The target is an alkylhydroperoxidase from Pseudomonadota, or possibly one domain of it. Its site is a helical surface that mixes glutamates, glutamines and histidines with nonpolar side chains.

Target sequence: MTDMHAPVTHEQNDPELIGHLGQVHPMMETRGLAPSLSALIELRASQINQCAYCVNMHVTEARKAGVPQEKLDKVIVWRHTNTFDDAERAVLAWTEALTKLDHHTDYASLRGTLRQHFSEHEITIITTDIAMINMWNRIQVSKH

The binder is a nanobody, which starts as: EVQLVESGGGLVQAGGSLRLSCVASGISLRGRTMAWYRQPPGNERDWVATIGFMFTAYADSVKGRFTVSRDNAKNTLYLQMNSLEPEDTATYYCWDQATEIWGQGTLVTVSS

Modelled complex:
């Protein structure tokens, strides 16, 4: 008997489609997205979007990639700690801006800060990773 | 050049376990969508399991008995097969979705 409120397990229903969406991630890594940086992006976006599965998965994978647990613990309060360098702080601010999409955000100012640390190509990869993890957050949250 | 090489197949009694490996060269497995398929004797290749960036999925016939995983440091995809049944007898293949490349296969025979 079908429970009308049961989550839809999208990846079980169409693993090829869902898998195709994921093909972007290996490409971003080969194009220079450092795993330590992607971990910060993915964890912060997942915290903001309140995706429990995503937060747990990204912490686990970041630790396997060598990111110190202390650093991961502080991502949620990154503004109020000196754990993150200026490049990481620029990426975290960009991640929050592109996740929250507040109508009053000054994207030009944030982008200017990014340009102090990253090439335009790197900013494209960073921006793409932020967009992709937000997409994954939506897919996963739809199963709450 | 991209290559996938399966290993770990063999003869096992019903109820037993085997762990298949698929070692990749020429690509990094991190984050990729990879799958296991199997081809029973005289039959078509059937989907078994998929591992993607943020998910795993399983055919109904193996759910709860088989687990797909990967070890990025070893660039290896795994299929842990528990509670094997004679119907699981097949040649098992790993597959990379992006390149559509197949491994050569490893034979699993489950005797009653």
């Amino acid at each position: 008997m079908t429970d009308m409120h049961a989550p839809v397990t999208h990846e079980q229903n169409d693993p090829e489609l869902i898998g195709h969406l994921g093909q972007v991630h290996p490409m971003m890594e080969t194009r220079g997205l450092a795993p330590s940086l992607s971990a910060l992006i993915e964890l912060r976006a997942s915290q903001i979007n309140q995706c429990a599965y995503c937060v747990n998965m990204h912490v686990t994978e970041a630790r396997k990639a060598g990111v110190p647990q202390e650093k991961l613990d502080k991502v949620i309060v990154w503004r109020h700690t000196n754990t993150f360098d200026d490049a990481e702080r620029a990426v975290l601010a960009w991640t929050e801006a592109l996740t929250k999409l507040d109508h009053h955000t000054d994207y030009a100012s944030l982008r200017g800060t990014l340009r102090q640390h990253f090439s335009e190509h790197e900013i494209t990869i960073i921006t793409t990773d932020i967009a992709m993890i937000n997409m994954w957050n939506r897919i996963q949250v739809s199963k709450h | 050049e991209v290559q996938l090489v399966e290993s770990g197949g063999g003869l096992v009694q019903a109820g037993g376990s085997l762990r298949l490996s698929c070692v990749a060269s020429g690509i990094s497995l991190r984050g990729r969508t990879m799958a296991w398929y199997r081809q029973p004797p005289g039959n078509e290749r059937d989907w078994v399991a998929t591992i993607g960036f943020m998910f795993t999925a399983y055919a109904d016939s193996v759910k709860g008995r088989f687990t797909v995983s990967r070890d990025n440091a070893k660039n290896t995809l795994y299929l842990q097969m528990n509670s094997l049944e004679p119907e699981d007898t097949a040649t098992y293949y790993c597959w990379d979705q992006a390149t559509e490349i197949w491994g050569q296969g490893t034979l699993v025979t489950v005797s009653s």

Numbering runs sequentially along each chain, with no antibody scheme. Every structure here is modelled, and every verdict on binding comes from a prediction rather than a measurement.

Of the binder's loops, CDR1 initially lies over target Gly19, Pro26 and Glu29, and CDR3 reaches Glu16. CDR2 meets the target from Glu11 to His25, from Tyr53 to His58, and at Trp136. Each step edits the parent, meaning the best design so far.

Step 1 combines p.Arg30Lys and p.Gln97Tyr. Binder Arg30 forms a salt bridge with target Glu29, and Gln97 hydrogen-bonds to the backbone of target Glu16. Predicted affinity is essentially unchanged, so the parent stays. Lysine preserves the charge and the bridge, while tyrosine lies against target His20 and Gln23 and hydrogen-bonds to His20, perhaps an even trade for the lost bond.

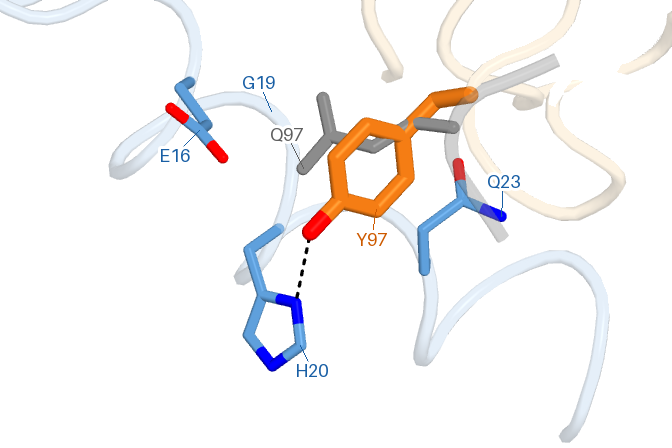
The p.Gln97Tyr edit is shown with the old side chain gray, the new one orange, and target Glu16, Gly19, His20 and Gln23 blue. Each close-up shows one of several predicted models, with close polar atoms joined by dashes; a bond that most other predictions lack is treated as absent in the text.

Step 2 tries p.Arg32Val and p.Thr56Asp. The arginine rests on target Pro26, and the threonine only grazes target Glu11. The variant performs about like the parent in silico and is set aside. Valine still meets Pro26 and aspartate stays peripheral, suggesting that charge matters little at these positions.

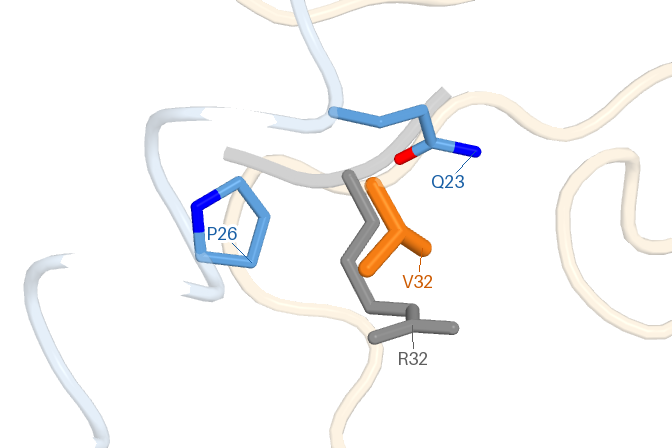
The p.Arg32Val edit appears beside target Gln23 and Pro26.

Step 3 makes p.Arg30Leu and p.Gln97Val, replacing the partners of target Glu29 and Glu16. Predicted affinity falls, and both edits are dropped. Leucine touches Glu29 but cannot pair with its charge, and the short valine hardly reaches target His20. Either lost polar interaction could be responsible.

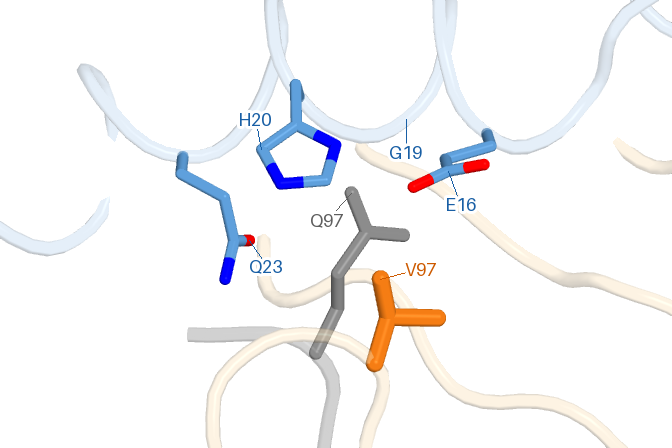
Target Glu16, Gly19, His20 and Gln23 are drawn around p.Gln97Val.

Step 4 makes p.Gln97Leu alone, at the side chain that bonds to the backbone of target Glu16. Predicted affinity rises, and this design becomes the parent. Leucine settles against target Gly19, His20 and Gln23, and binder Thr33 gains a hydrogen bond to Gln23. Glycine leaves an open patch on a helix, and leucine, longer than valine, probably covers it well enough to repay the lost bond.

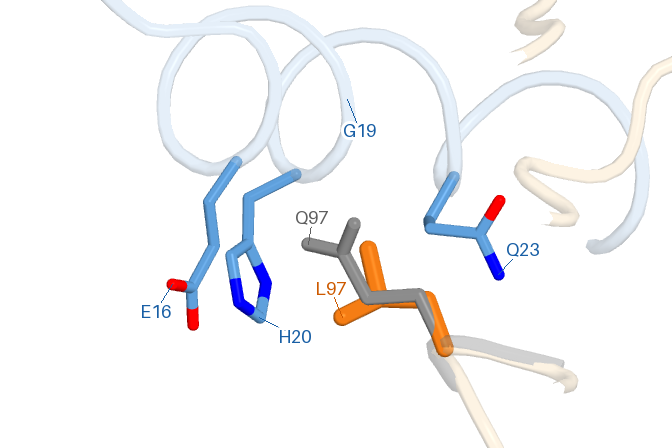
The p.Gln97Leu edit is seen with target Glu16, Gly19, His20 and Gln23.

Step 5 pairs p.Gly31Arg with p.Phe53Tyr. The CDR1 glycine skims target Gly22, Gln23 and Pro26, while the CDR2 phenylalanine presses on target His25 and Trp136. The variant outperforms the parent in silico, and both edits carry forward. Arginine forms salt bridges with target Glu29, Glu42 and Glu61. Tyrosine keeps the ring's contacts, adds target Gly22 and Ile133, and hydrogen-bonds to Glu42. A positive charge among glutamates and fuller ring packing are both plausible gains, but their shares cannot be separated.

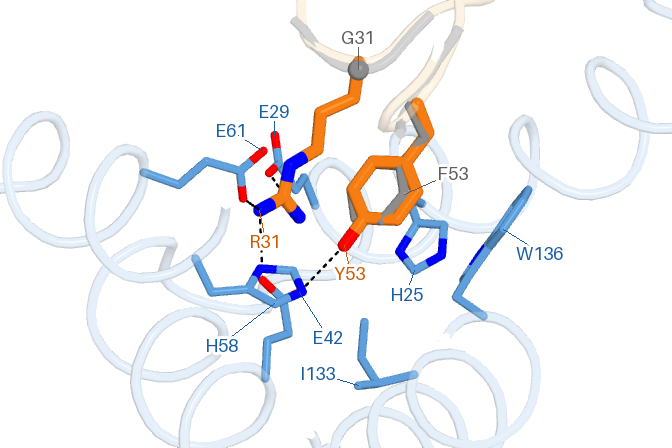
The p.Phe53Tyr and p.Gly31Arg edits appear among target His25, Glu29, Glu42, Glu61, Ile133 and Trp136.

Step 6 introduces p.Thr56Arg, where threonine just brushes target Glu11. Predicted affinity holds about level, and the parent stands. The new hydrogen bond to target Gln12 involves backbone, and binder Tyr53 loses contact with target Ile133. The long side chain apparently finds little to do.

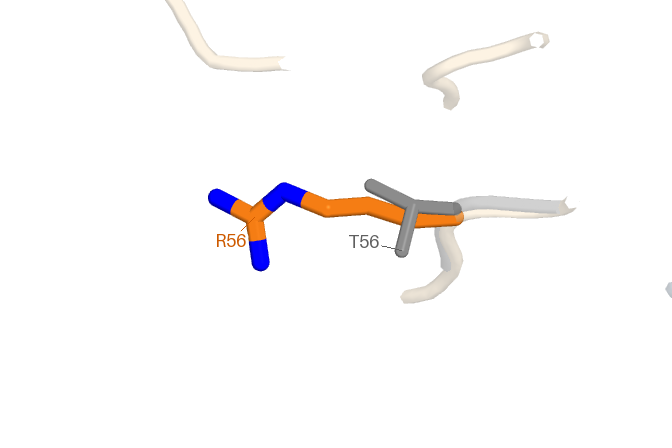
The p.Thr56Arg edit is shown with no target residue near enough to draw.

Step 7 brings p.Tyr53His and p.Ala98Tyr. Binder Tyr53 touches target Gly22, His25, Ile133 and Trp136 and bonds to Glu42; the alanine scarcely meets target Gln23. Predicted affinity falls sharply, and neither edit is kept. Histidine retains only His25 and Trp136, while the new tyrosine leans on Gln23. A smaller, more polar ring may fill the pocket poorly, though added bulk at position 98 could also cost.

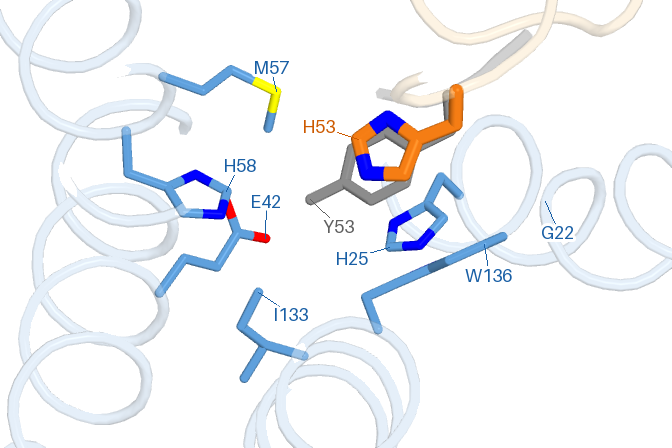
Target Gly22, His25, Glu42, Ile133 and Trp136 surround p.Tyr53His.

Step 8 tests p.Phe55Trp, at a CDR2 ring lying across target Glu11, Pro15, Ile18 and Gly19. The variant underperforms in silico and is discarded. Tryptophan touches the same residues, but binder Tyr53 loses target Gly22 and Ile133, and binder Thr33 loses packing against target Gln23. The larger ring may nudge its neighbours out of place.

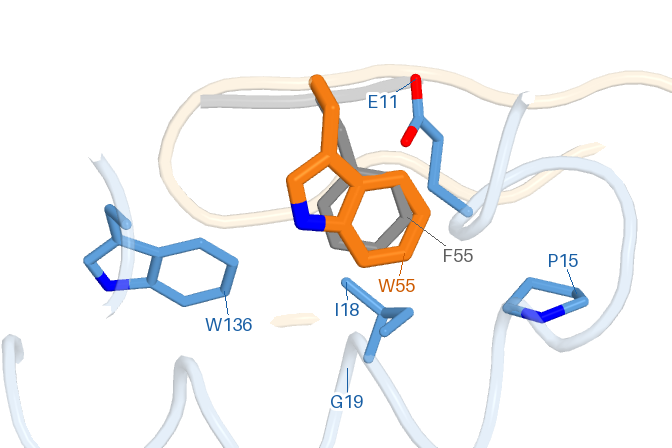
The p.Phe55Trp edit is drawn with target Glu11, Pro15, Ile18 and Gly19.

Step 9 joins p.Arg31Lys to p.Leu97Arg. The arginine bridges target Glu29, Glu42 and Glu61, and the leucine now covers target Gly19 and His20. Predicted affinity falls, leaving the parent in place. Lysine touches target His25 but bridges only Glu29. Binder Arg97 bonds to His20 and meets target Gln23, while binder Tyr53 again loses target Gly22 and Ile133. Reduced charge pairing, a charge where leucine sat, or looser packing could each contribute.

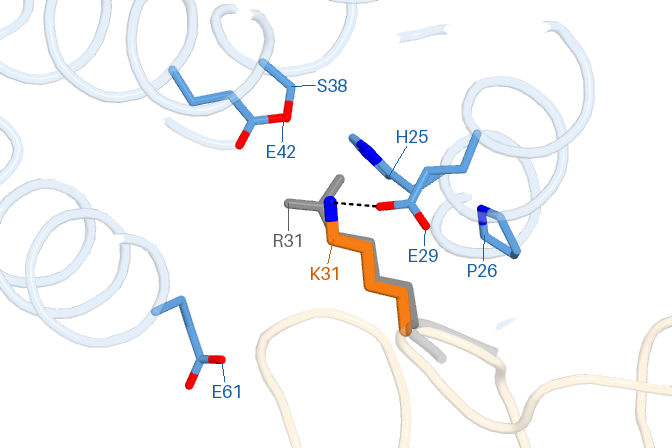
The p.Arg31Lys edit appears near target His25, Glu29, Glu42 and Glu61.

Step 10 makes p.Arg31Asn and p.Met34Leu, changing the same bridging arginine and a methionine with no lasting target contact. Predicted affinity hardly moves, and the parent is retained. Asparagine rests on target Pro26 and hydrogen-bonds to Glu29, while leucine stays off the interface. The contacts do not explain why losing the salt bridges costs so little, a warning against treating them as essential.

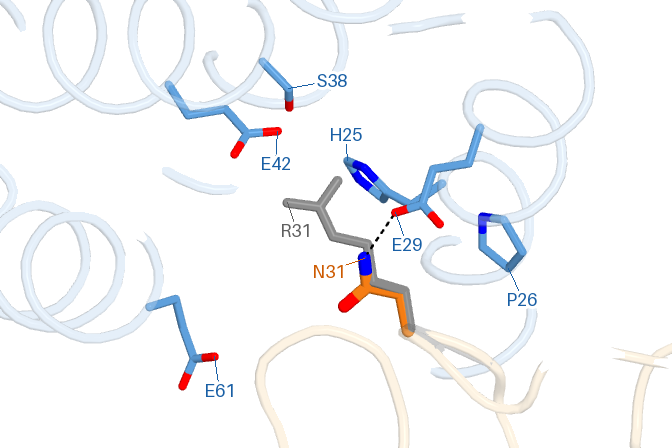
Target Pro26, Glu29, Glu42 and Glu61 are shown around p.Arg31Asn.

Step 11 combines p.Tyr53Phe and p.Phe55Leu. The tyrosine sits between target Gly22, His25, Ile133 and Trp136 and bonds to Glu42; the phenylalanine spans target Glu11, Pro15, Ile18 and Gly19. Predicted affinity rises, making this the new parent. Binder Phe53 gives up the hydrogen bond but adds target Met57 and His58, and the leucine releases Gly19. Binder Ala57 and Ala98 gain target Pro15 and Gln23, respectively, although some contacts go, including binder Met54's backbone bond to target Tyr53. Together, the smaller side chains may let CDR2 seat more comfortably.

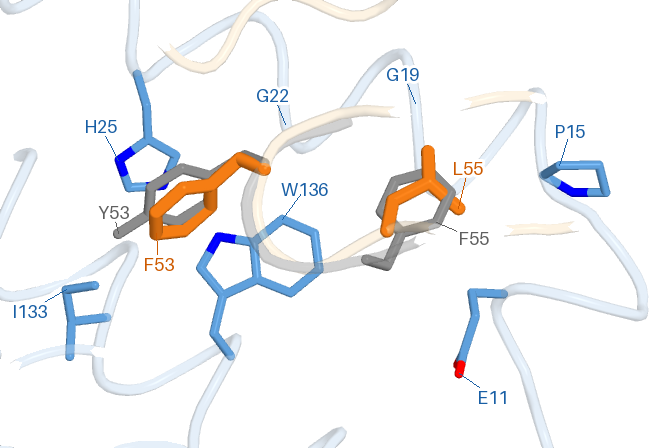
The p.Tyr53Phe and p.Phe55Leu edits are seen with target Glu11, Pro15, Gly19, Gly22, His25, Ile133 and Trp136.

Step 12 tries p.Thr33Ala. This CDR1 threonine lies on target Gly19 and hydrogen-bonds to its backbone and to target Gln23. In silico the variant underperforms, so threonine stays. Alanine touches both residues and keeps a backbone bond to Gln23, but it has no hydroxyl. Because the edit comes alone, the missing side-chain hydrogen bonds are the likely cause.

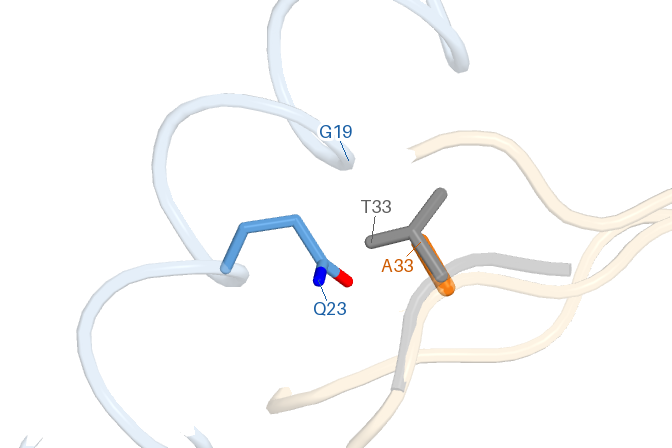
The p.Thr33Ala edit is shown beside target Gly19 and Gln23.

Step 13 applies p.Leu55Phe and p.Leu97Phe. The first leucine contacts target Glu11, Pro15 and Ile18, and the second target His20. Predicted affinity falls, and both leucines remain. Binder Phe55 trades Pro15 for target Gly19, and binder Phe97 adds target Glu16 and Gln23. Meanwhile binder Phe53, Ala57 and Ala98 lose target Met57, Pro15 and Gln23, respectively, suggesting that extra bulk disturbs the surrounding fit.

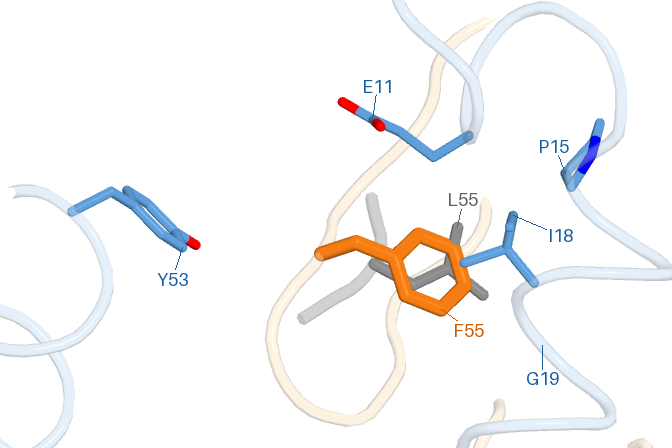
Target Glu11, Pro15, Ile18 and Gly19 frame p.Leu55Phe.

Step 14 makes p.Arg30Lys and p.Tyr58Asn. The arginine lies against target Glu29 and bridges it, while the tyrosine has a backbone hydrogen bond with target Gln12. The variant underperforms by a wide margin in silico and is dropped. Both polar links survive, but binder Leu55 and Ala57 lose target Pro15. Since the lysine seemed tolerable in step 1, suspicion falls on removing the tyrosine ring, which may support CDR2.

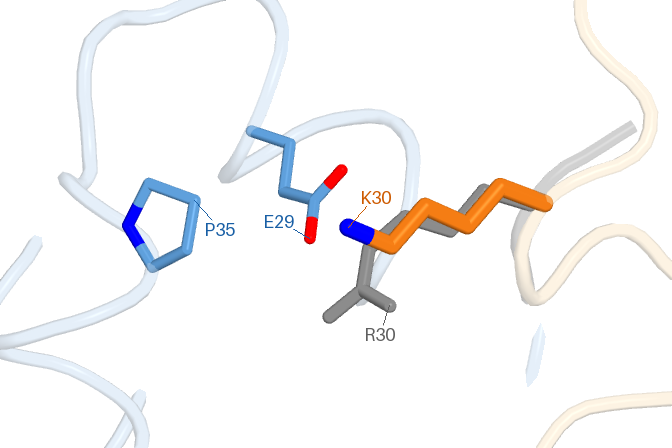
The p.Arg30Lys edit appears with target Glu29 and Pro35.

Step 15 pairs p.Arg31Ser with p.Leu55Phe. The arginine engages the target's glutamate cluster, and the leucine touches target Glu11, Pro15 and Ile18. Predicted affinity falls, so the parent continues. Serine meets target Pro26 and hydrogen-bonds to Glu29. The new ring adds target Gly19, but binder Phe53 loses target Gly22, Met57 and Ile133. That loosened pocket may matter as much as the missing charge.

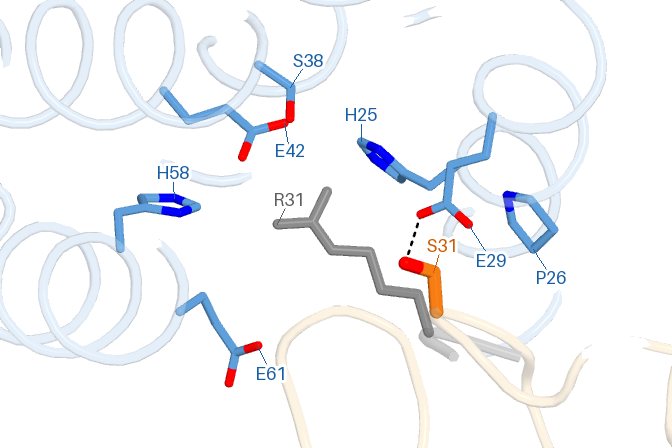
The p.Arg31Ser edit is drawn near target Pro26, Glu29, Glu42 and Glu61.

Step 16 introduces p.Arg32Thr and p.Phe53Trp. The arginine now only grazes target Gln23 and Pro26, whereas the phenylalanine nestles among target Gly22, His25, Met57, His58, Ile133 and Trp136. Predicted affinity falls steeply, and the edits are discarded. Threonine stays marginal and tryptophan loses Met57. Binder Arg31 also loses target Glu42, and binder Leu55 and Ala57 leave target Pro15. As position 32 accepted valine earlier, an oversized ring is the likelier cause.

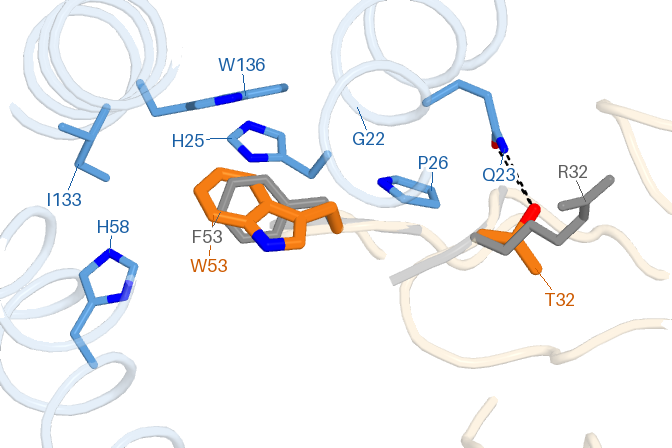
The p.Phe53Trp and p.Arg32Thr edits appear among target Gly22, Gln23, His25, Pro26, His58, Ile133 and Trp136.

Step 17 tests p.Leu55His and p.Thr56Lys. The leucine covers target Glu11, Pro15 and Ile18, and the threonine hardly reaches Glu11. This variant underperforms in silico and is not kept. Histidine loses Pro15, lysine gains a backbone bond with target Gln12, and binder Arg31 loses target Glu61. Given the earlier tolerance at position 56, a polar ring at 55 probably suits this largely nonpolar patch less well.

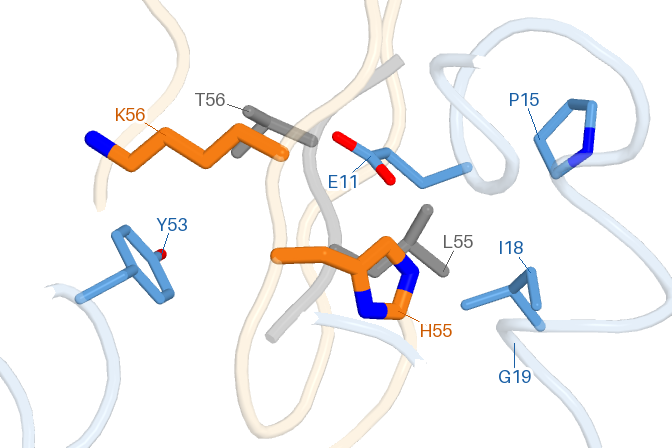
Target Glu11, Pro15, Ile18 and Gly19 accompany p.Leu55His and p.Thr56Lys.

Step 18 combines p.Arg31His and p.Leu55Phe, replacing the partners of the target's glutamate cluster and of its Glu11, Pro15 and Ile18. Predicted affinity falls, and the parent stays. Histidine touches target Pro26 and hydrogen-bonds to Glu29, without salt bridges. The new phenylalanine exchanges Pro15 for target Gly19, and binder Phe53 loses target Met57. That loss accompanies every return to Phe55, which implicates the ring, although it is never restored alone.

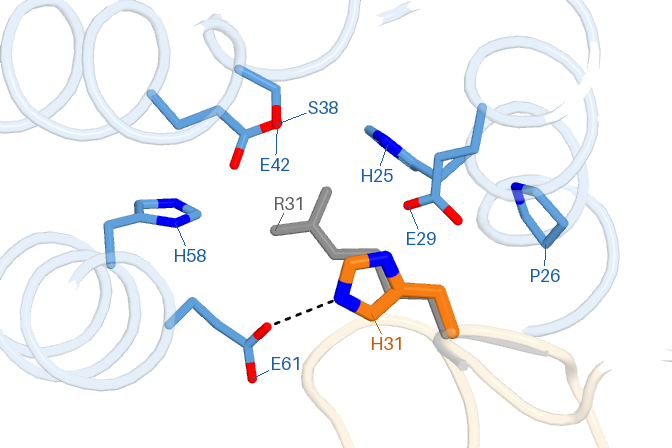
The p.Arg31His edit is shown with target Pro26, Glu29, Glu42 and Glu61.

The best design overall comes from step 11, and it far outperforms the start in silico. It carries p.Gly31Arg, p.Phe55Leu and p.Gln97Leu, with position 53 back at its original phenylalanine, and its interface is predicted with confidence.

Final sequence: EVQLVESGGGLVQAGGSLRLSCVASGISLRRRTMAWYRQPPGNERDWVATIGFMLTAYADSVKGRFTVSRDNAKNTLYLQMNSLEPEDTATYYCWDLATEIWGQGTLVTVSS

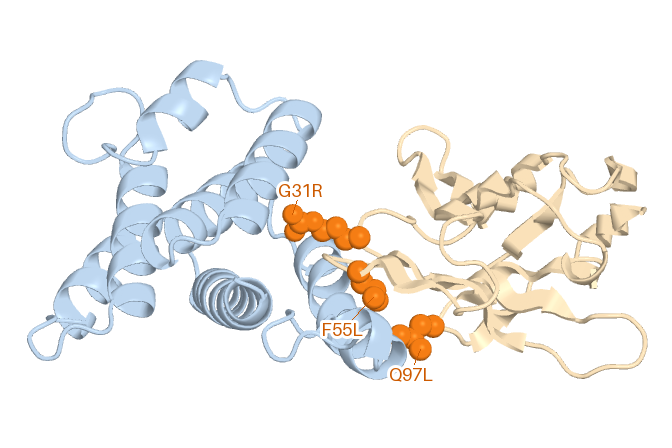
The final complex shows the target in pale blue and the binder in pale orange, with side chains that differ from the start as orange spheres.

For this target, the predictions favor nonpolar side chains of the right size. Binder position 53 suits phenylalanine, or possibly tyrosine, in the pocket around target His25, Ile133 and Trp136. Position 55 suits leucine against target Pro15 and Ile18, and position 97 suits leucine against target His20. Binder Met54, never varied, adds packing on target Cys54, Met57 and Trp136.

Around that core, they favor binder Thr33 for its hydroxyl bonds to target Gly19 and Gln23, a positive residue at 30 facing target Glu29, and keeping binder Tyr58. Arginine at 31 complements target Glu29, Glu42 and Glu61, though asparagine does about as well in one paired variant. Positions 32 and 56 appear permissive.

Single edits give the clearest predicted preferences: leucine over glutamine at 97, no alanine at 33 and no tryptophan at 55. Paired edits argue more tentatively for avoiding histidine or tryptophan at 53, histidine or phenylalanine at 55, asparagine at 58, and valine, arginine or phenylalanine at 97.